# A helical minibinder on the strands of an Eikenella DUF3630 protein

The surface covered by the binder consisted mostly of β-strands, with a short proline- and asparagine-bearing loop among them. It mixed nonpolar side chains with charged groups and exposed backbone, and it belonged to a DUF3630 domain-containing protein from Eikenella.

Target sequence: MRTPFKLNTSLWELPSAHADDISSQYIDTALRQHPCIHLSDYAMAPNADMWAITFQGNDFIVANDLADGLSIRFSDLAQTDWAEELLAIIEPSKAT

The starting design was a helical minibinder of 91 residues: PSAEELLEKLKEVSAELIFEAIERLFEKLEERFGDASDEKLEELVEDMKEAGVSSKEIAKRLAEYFERYPERLRNFLKQILEEVEEVLKEQ

A model of the two together, with the target as the first chain:
């Protein structure tokens, strides 16, 4: 289990451990097709694609940074277990 | 329009107006997504502003920064020019 790190005074960040780059198209599809994820906003920022979503009653920011890759940002450390579930939903399955 | 067409349009805008547009764009992204800052890009913009570079030099350095990501360059330039139009409508 990975420990999120403090991004700033307001946000925590849980980075993906996935070794390969994950395309923003793949991420966007995963977020839009999942019945428990509500996508409320999207933007192509200069160095990252950004999605604002709600999952299990919690607000998350999904970021796909050109340099740092996929991560989940959230305001409360108590959201960490849901952030891990969110990563599992988004990341490509490479089991076995 | 292509990133090259947008770069030519950017060169026709004053450097001061470009910097104001970029600052507004970053503020809007931060409001929508919390801390959406890109420290490297913000540093580049601040360095250009302090050096007093022309809009031609701004276009060159942005093209260099996004050399490997032409779609990102195109989208960023489009957003800057849209923000420039909003600034101009206020005055």
């Amino acid at each position: 289990m990975r420990t999120p790190f403090k991004l700033n005074t307001s946000l925590w960040e849980l980075p993906s451990a996935h070794a390969d780059d994950i395309s923003s198209q793949y991420i966007d599809t995963a977020l839009r097709q999942h019945p428990c994820i509500h996508l409320s906003d999207y933007a192509m920022a200069p160095n990252a694609d950004m999605w604002a979503i709600t999952f299990q009653g919690n607000d998350f920011i999904v970021a796909n940074d050109l340099a740092d890759g996929l991560s989940i940002r959230f305001s409360d450390l108590a959201q960490t277990d849901w952030a891990e579930e969110l990563l599992a939903i988004i990341e490509p399955s490479k089991a076995t | 329009p292509s990133a090259e067409e947008l770069l030519e349009k950017l060169k026709e805008v004053s450097a001061e107006l470009i910097f104001e547009a970029i600052e507004r764009l970053f503020e809007k992204l931060e409001e929508r997504f919390g801390d959406a800052s890109d420290e490297k890009l913000e540093e580049l913009v601040e360095d250009m502003k302090e050096a007093g570079v022309s809009s031609k030099e701004i276009a060159k350095r942005l093209a260099e920064y996004f050399e490997r990501y032409p779609e990102r360059l195109r989208n960023f330039l489009k957003q800057i020019l849209e923000e420039v139009e909003e600034v101009l409508k206020e005055q």

All structures and binding outcomes described here came from computation, and none was measured. Each mutant was compared with the parent sequence, meaning the best design up to that point.

## 1. Arg72→Leu

Replacing Arg72 with leucine in the binder's fifth helix greatly reduced predicted binding. The arginine had lain against target Met44 and Leu66, formed a salt bridge with Asp49 and hydrogen-bonded to the backbone of Ala45 and Ala48. Leucine offered neither charge nor side-chain donors, which probably explained why the mutant could not be reliably placed on the target.

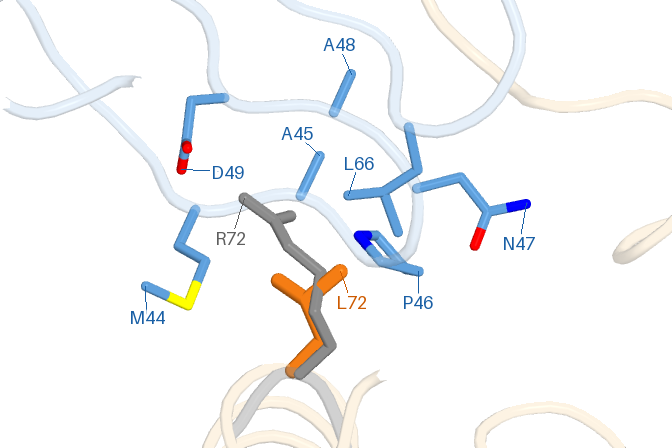
Arg72→Leu laid onto the parent's pose, with the old side chain gray, the new one orange and target residues, including Met44, Asp49 and Leu66, blue. The close-ups each come from a single predicted structure, whose polar contacts are dashed; a bond that most other predictions lack is treated as absent in the text.

## 2. Phe33→Tyr

With Phe33→Tyr, in the second helix, predicted binding was essentially unchanged. Phenylalanine had nestled among target Asp41, Tyr42, Ala43, Met50, Trp51, Ala52 and Ile61. Tyrosine retained the packing with Ala43, Met50 and Ile61 and hydrogen-bonded to Asp41 and, through its backbone, to Arg73, while binder Arg32 lost its bond to the backbone of target Tyr42. Gains and losses apparently balanced, and phenylalanine stayed.

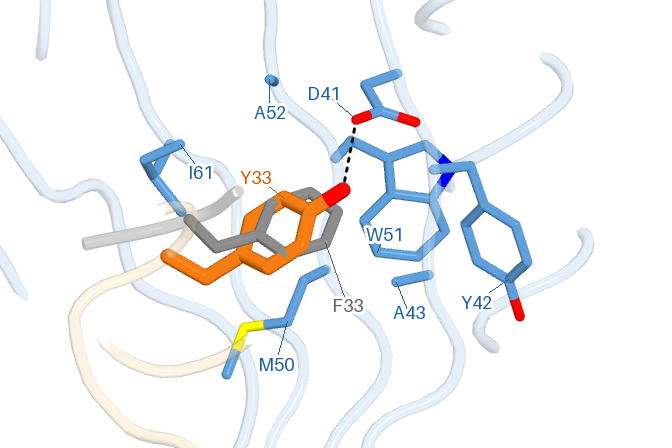
Phe33→Tyr among target Asp41, Ala43, Met50 and Ile61.

## 3. Asp35→Tyr

Asp35→Tyr, in the loop after the second helix, made the modelled interaction much stronger. Aspartate had hydrogen-bonded to target Asn8; tyrosine instead lay across Ala45, Asn47 and Met50 and hydrogen-bonded to Asn47. Its ability to cover nonpolar surface while still satisfying a polar partner probably suited this patch.

Elsewhere, the backbone of binder Gly34 bonded to target Arg73 and binder Glu71 met target Met44, although binder Arg32 lost its bond to target Tyr42. This mutant became the parent sequence.

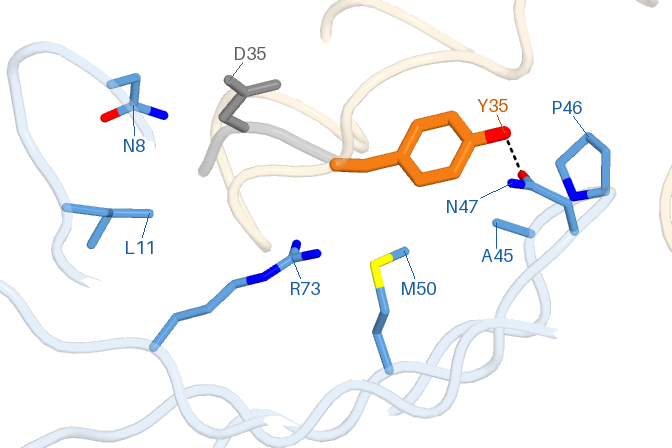
Asp35→Tyr with target Asn8, Ala45, Asn47 and Met50.

## 4. Phe33→Arg

The calculation strongly disfavored Phe33→Arg. In the new parent sequence, Phe33 occupied the same pocket as before and also bonded through its backbone to target Arg73. The mutant had no dependable bound arrangement, plausibly because a flexible, charged chain was a poor substitute for a ring against target Met50 and Ile61.

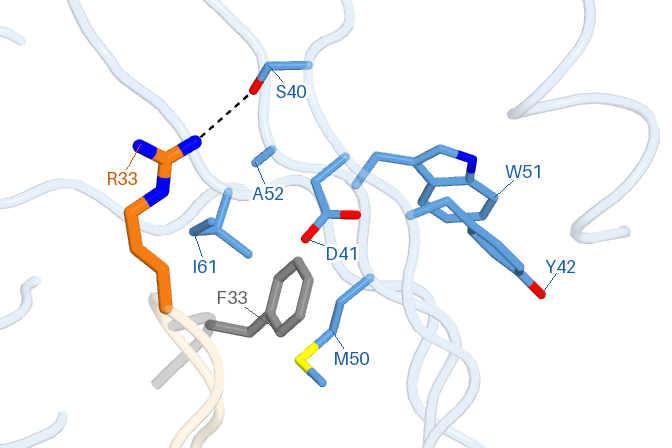
Phe33→Arg near target Asp41, Met50, Trp51 and Ile61.

## 5. Phe33→Ser

Predicted affinity was far lower with Phe33→Ser, and no convincing complex emerged. Small, polar serine presumably could not fill the space that the ring had occupied between target Ala43, Met50 and Ile61.

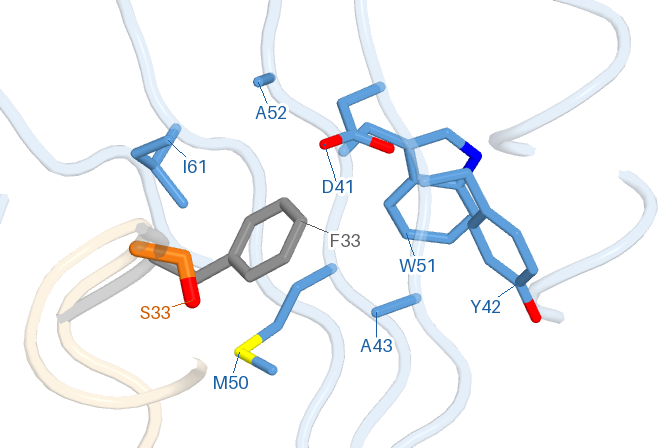
Phe33→Ser laid onto the parent's pose, with target Ala43, Met50 and Ile61.

## 6. Arg32→Gly

Arg32→Gly, in the second helix, was predicted to weaken binding. The salt bridge to target Asp41 disappeared, and glycine only grazed Ile61. Binder Tyr35 and Glu71 also lost their packing against target Asn47 and Met44, respectively. The missing charge pair was the simplest explanation, though glycine may also have loosened the helix.

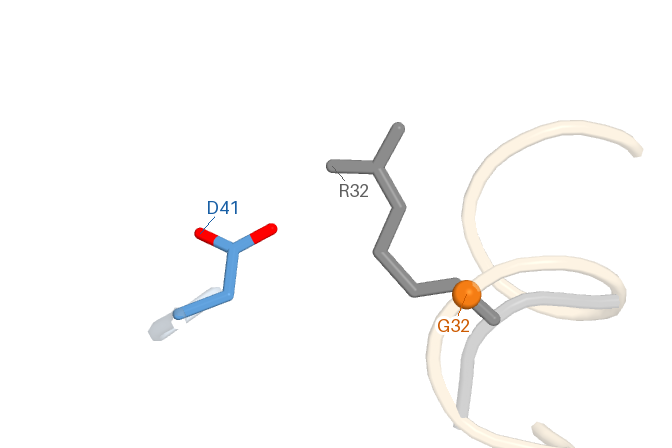
Arg32→Gly opposite target Asp41.

## 7. Asp38→Leu

The modelled interaction became weaker when loop residue Asp38 was replaced by leucine. The side chain's contact shifted from target Asn47 to Pro46, and binder Arg32 and Ser37 gained hydrogen bonds. However, binder Tyr35 lost its packing against target Ala45 and its bond to Asn47, and binder Gly34 released target Arg73. Disturbing the loop apparently cost more than the new contacts returned.

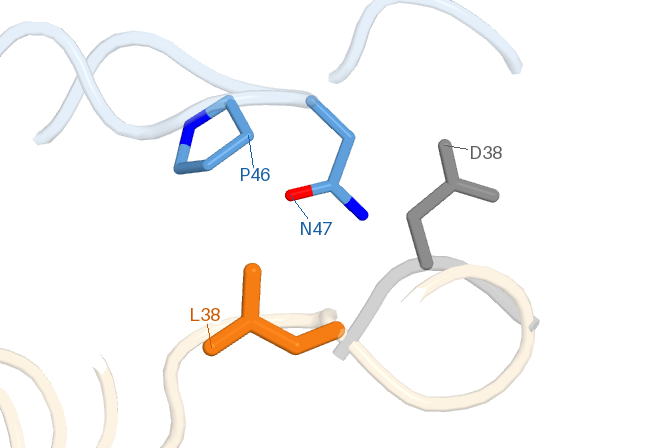
Asp38→Leu beside target Pro46 and Asn47.

## 8. Tyr35→Leu

Tyr35→Leu sharply reduced predicted binding. The tyrosine's contacts with target Ala45, Asn47 and Met50 vanished, and leucine made only a backbone hydrogen bond to target Arg73, which binder Gly34 no longer engaged. Hydrophobicity alone seemed insufficient at this loop position, without the reach of the ring and its hydroxyl.

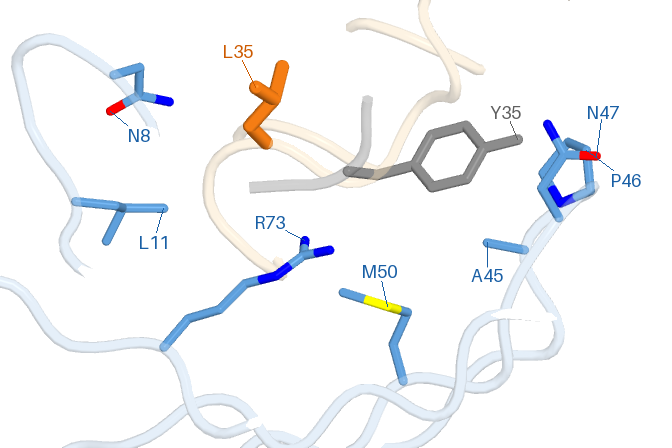
Tyr35→Leu with target Ala45, Asn47, Met50 and Arg73.

## 9. Leu41→Phe

In the third helix, Leu41→Phe lowered predicted affinity. Both side chains rested on target Pro46, and binder Phe26, Leu29 and Gln79 gained packing in the mutant. Against this, binder Gly34 lost its bond to target Arg73, while binder Tyr35 and Glu71 lost packing with target Asn47 and Met44. The bulkier ring may have shifted the binder's seating.

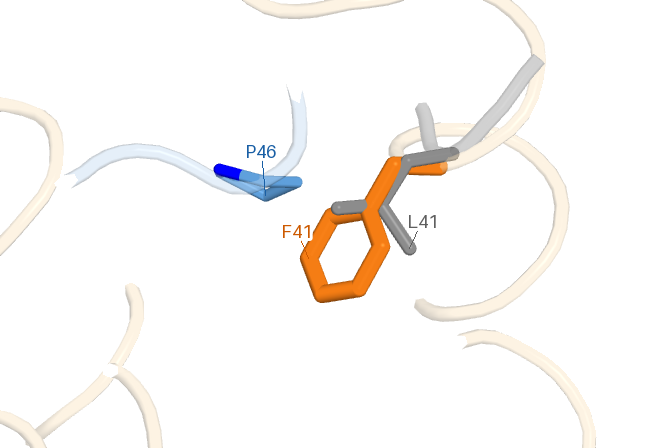
Leu41→Phe next to target Pro46.

## 10. Leu29→Ala

Leu29→Ala, in the second helix, was heavily disfavored by the calculation, and the binder's placement became uncertain. Leucine had packed only against target Ala45, a contact too modest to explain so large an effect. It may also have supported the neighboring binder residues that faced the target.

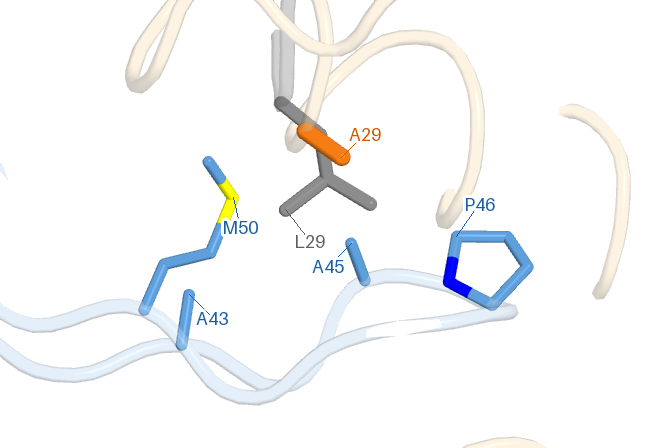
Leu29→Ala near target Ala43, Ala45, Pro46 and Met50.

## 11. Gly34→Tyr

Predicted binding was reduced by the loop replacement Gly34→Tyr. The backbone hydrogen bond to target Arg73 survived, and the ring added packing against target Leu11 and Ile61, so the contacts did not account for the loss. Possibly the loop needed a conformation more accessible to glycine.

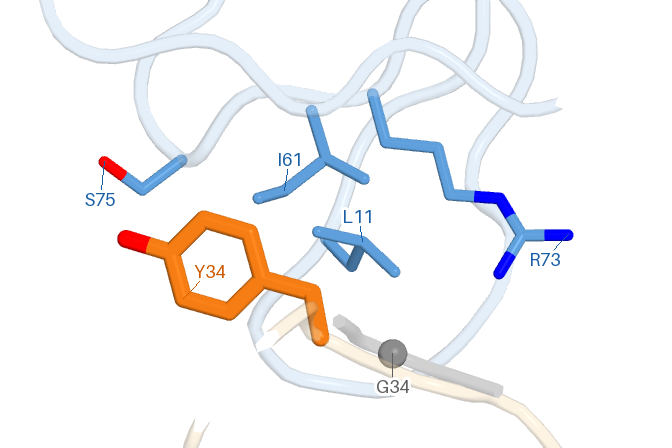
Gly34→Tyr with target Leu11, Ile61 and Arg73.

## 12. Phe33→Ile

Phe33→Ile gave a weaker modelled interaction. Isoleucine preserved much of the pocket packing but lost target Ile61 and the backbone bond to Arg73, and binder Tyr35 no longer packed against target Asn47. A branched aliphatic chain seemed only a partial substitute for the longer, flat ring.

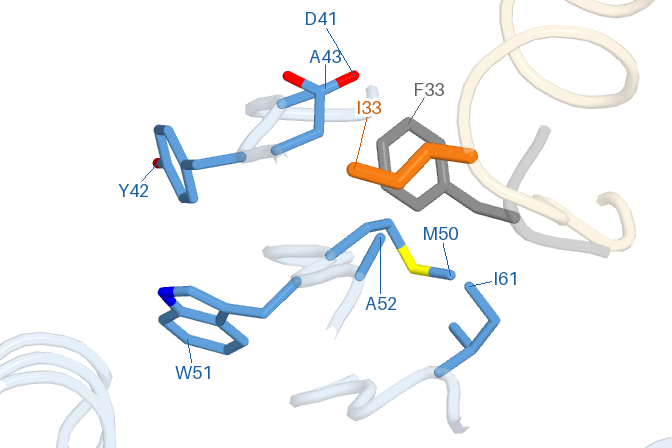
Phe33→Ile among target Tyr42, Met50, Trp51 and Ile61.

## 13. Leu29→Ile

Exchanging Leu29 for isoleucine left predicted affinity much lower. Contact with target Ala45 persisted, but the nearby loop changed partners. Binder Tyr35 gained target Leu7 while losing Ala45 and its bond to Asn47, and binder Gly34 lost target Arg73. New hydrogen bonds from binder Arg32 and Tyr65 did not compensate. Branching closer to the backbone may have displaced the loop.

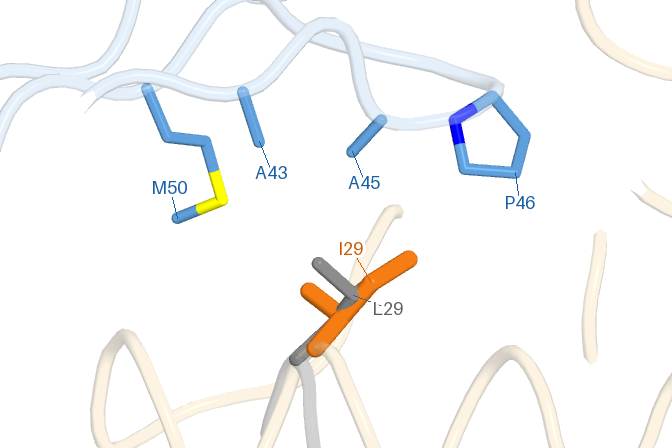
Leu29→Ile beside target Ala43, Ala45 and Met50.

## 14. Phe33→Ala

Phe33→Ala was predicted to weaken binding severely, and no trustworthy binding mode was found. A methyl group could hardly span the pocket from target Ala43 to Ile61. Since nonpolar alanine fared like serine, lost volume was probably a sufficient explanation for both.

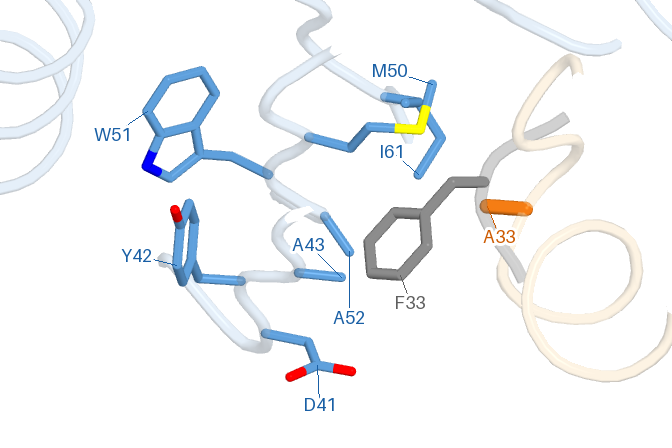
Phe33→Ala with target Ala43, Met50, Ala52 and Ile61.

## 15. Phe33→Leu

With Phe33→Leu, the modelled interaction grew far weaker. Leucine stayed in the pocket but lost target Tyr42, Ile61 and the backbone bond to Arg73, while binder Tyr35 parted from target Met50. Isoleucine had preserved the Tyr42 contact and that Met50 packing, which may explain its milder penalty.

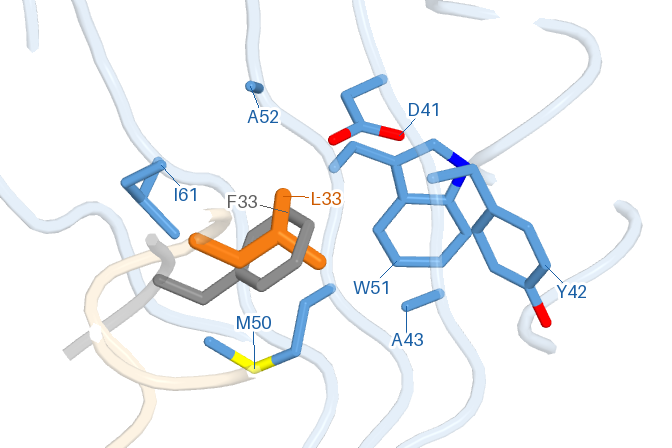
Phe33→Leu among target Tyr42, Ala43, Met50 and Ile61.

## 16. Asn75→Ser

Asn75→Ser, in the fifth helix, improved predicted binding. Like asparagine, serine touched target Met44 and hydrogen-bonded to its backbone, so the local contacts did not explain the gain. Farther away, the backbone of binder Ala36 gained a bond to target Asn47, while binder Tyr69 and Glu71 left target Leu66 and Met44. The shorter side chain may have let the binder settle differently. Ser75 joined Tyr35 in the parent sequence.

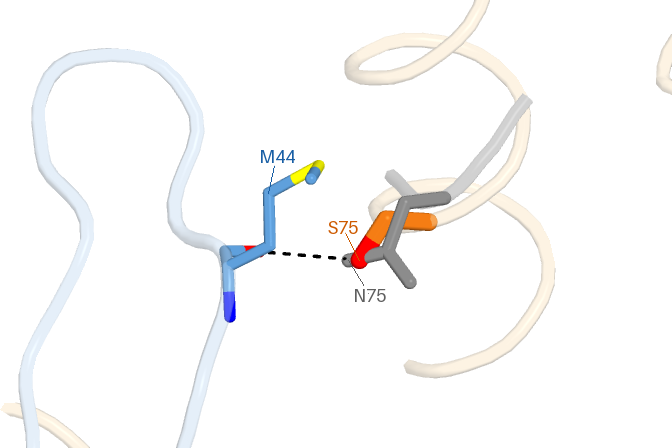
Asn75→Ser beside target Met44.

## 17. Leu29→Tyr

Predicted affinity fell steeply with Leu29→Tyr. In the current parent sequence, leucine only brushed target Ala43, Ala45 and Met50. Tyrosine packed against Ala45, Pro46 and Met50, but binder Ala36 lost its bond to target Asn47, and binder Arg72 its bond to the backbone of target Ala48. Together with the alanine and isoleucine mutants, this suggested that leucine served as a precisely shaped spacer.

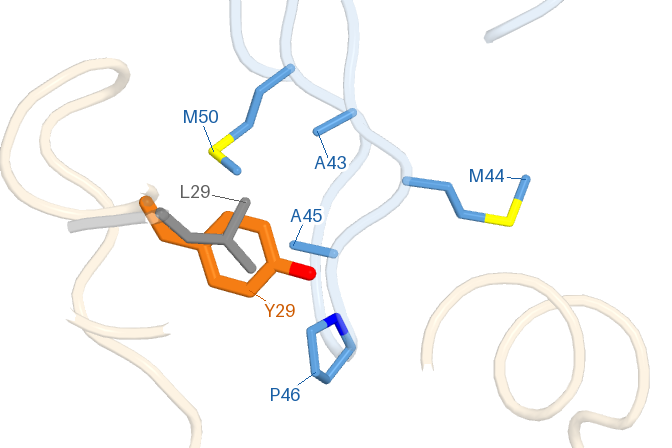
Leu29→Tyr with target Ala45, Pro46 and Met50.

## The resulting design and the target's preferences

The best design was Asp35→Tyr/Asn75→Ser, which had a confidently modelled interface and far higher predicted affinity than the starting design.

Final sequence: PSAEELLEKLKEVSAELIFEAIERLFEKLEERFGYASDEKLEELVEDMKEAGVSSKEIAKRLAEYFERYPERLRSFLKQILEEVEEVLKEQ

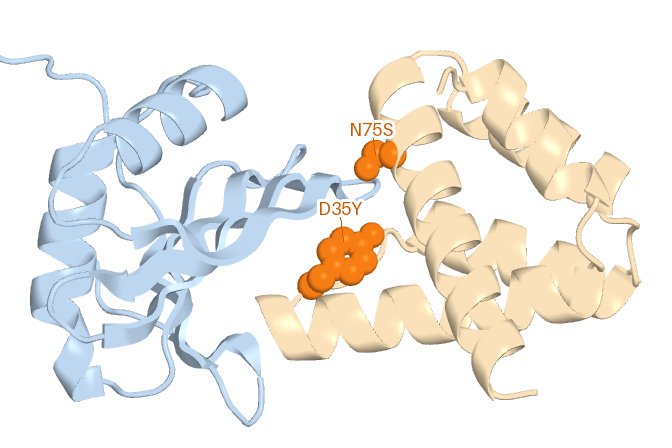
The whole final complex, with the target pale blue, the binder pale orange and the Asp35→Tyr/Asn75→Ser side chains as orange spheres.

The predictions favored aromatic side chains around target Met50. Binder position 33 accepted phenylalanine or tyrosine, whereas small, aliphatic and positively charged replacements were disfavored. At position 35, tyrosine surpassed aspartate and leucine, apparently by combining packing with a hydrogen bond to target Asn47.

They also favored arginine at binder positions 32 and 72, paired with target Asp41 and Asp49. The target's exposed backbone was engaged by binder Arg72, Gln79 and Ser75, the last preferred to asparagine. Binder Leu41, Phe66 and Phe76 gave target Pro46 a nonpolar cover, although positions 66, 76 and 79 were never varied.

Around these anchors, the calculation preferred binder Leu29, Gly34, Asp38 and Leu41 as they stood. The changes to avoid were reshaping position 29, enlarging 34 or 41, and putting leucine at 38, all of which reduced predicted binding even when they created new contacts.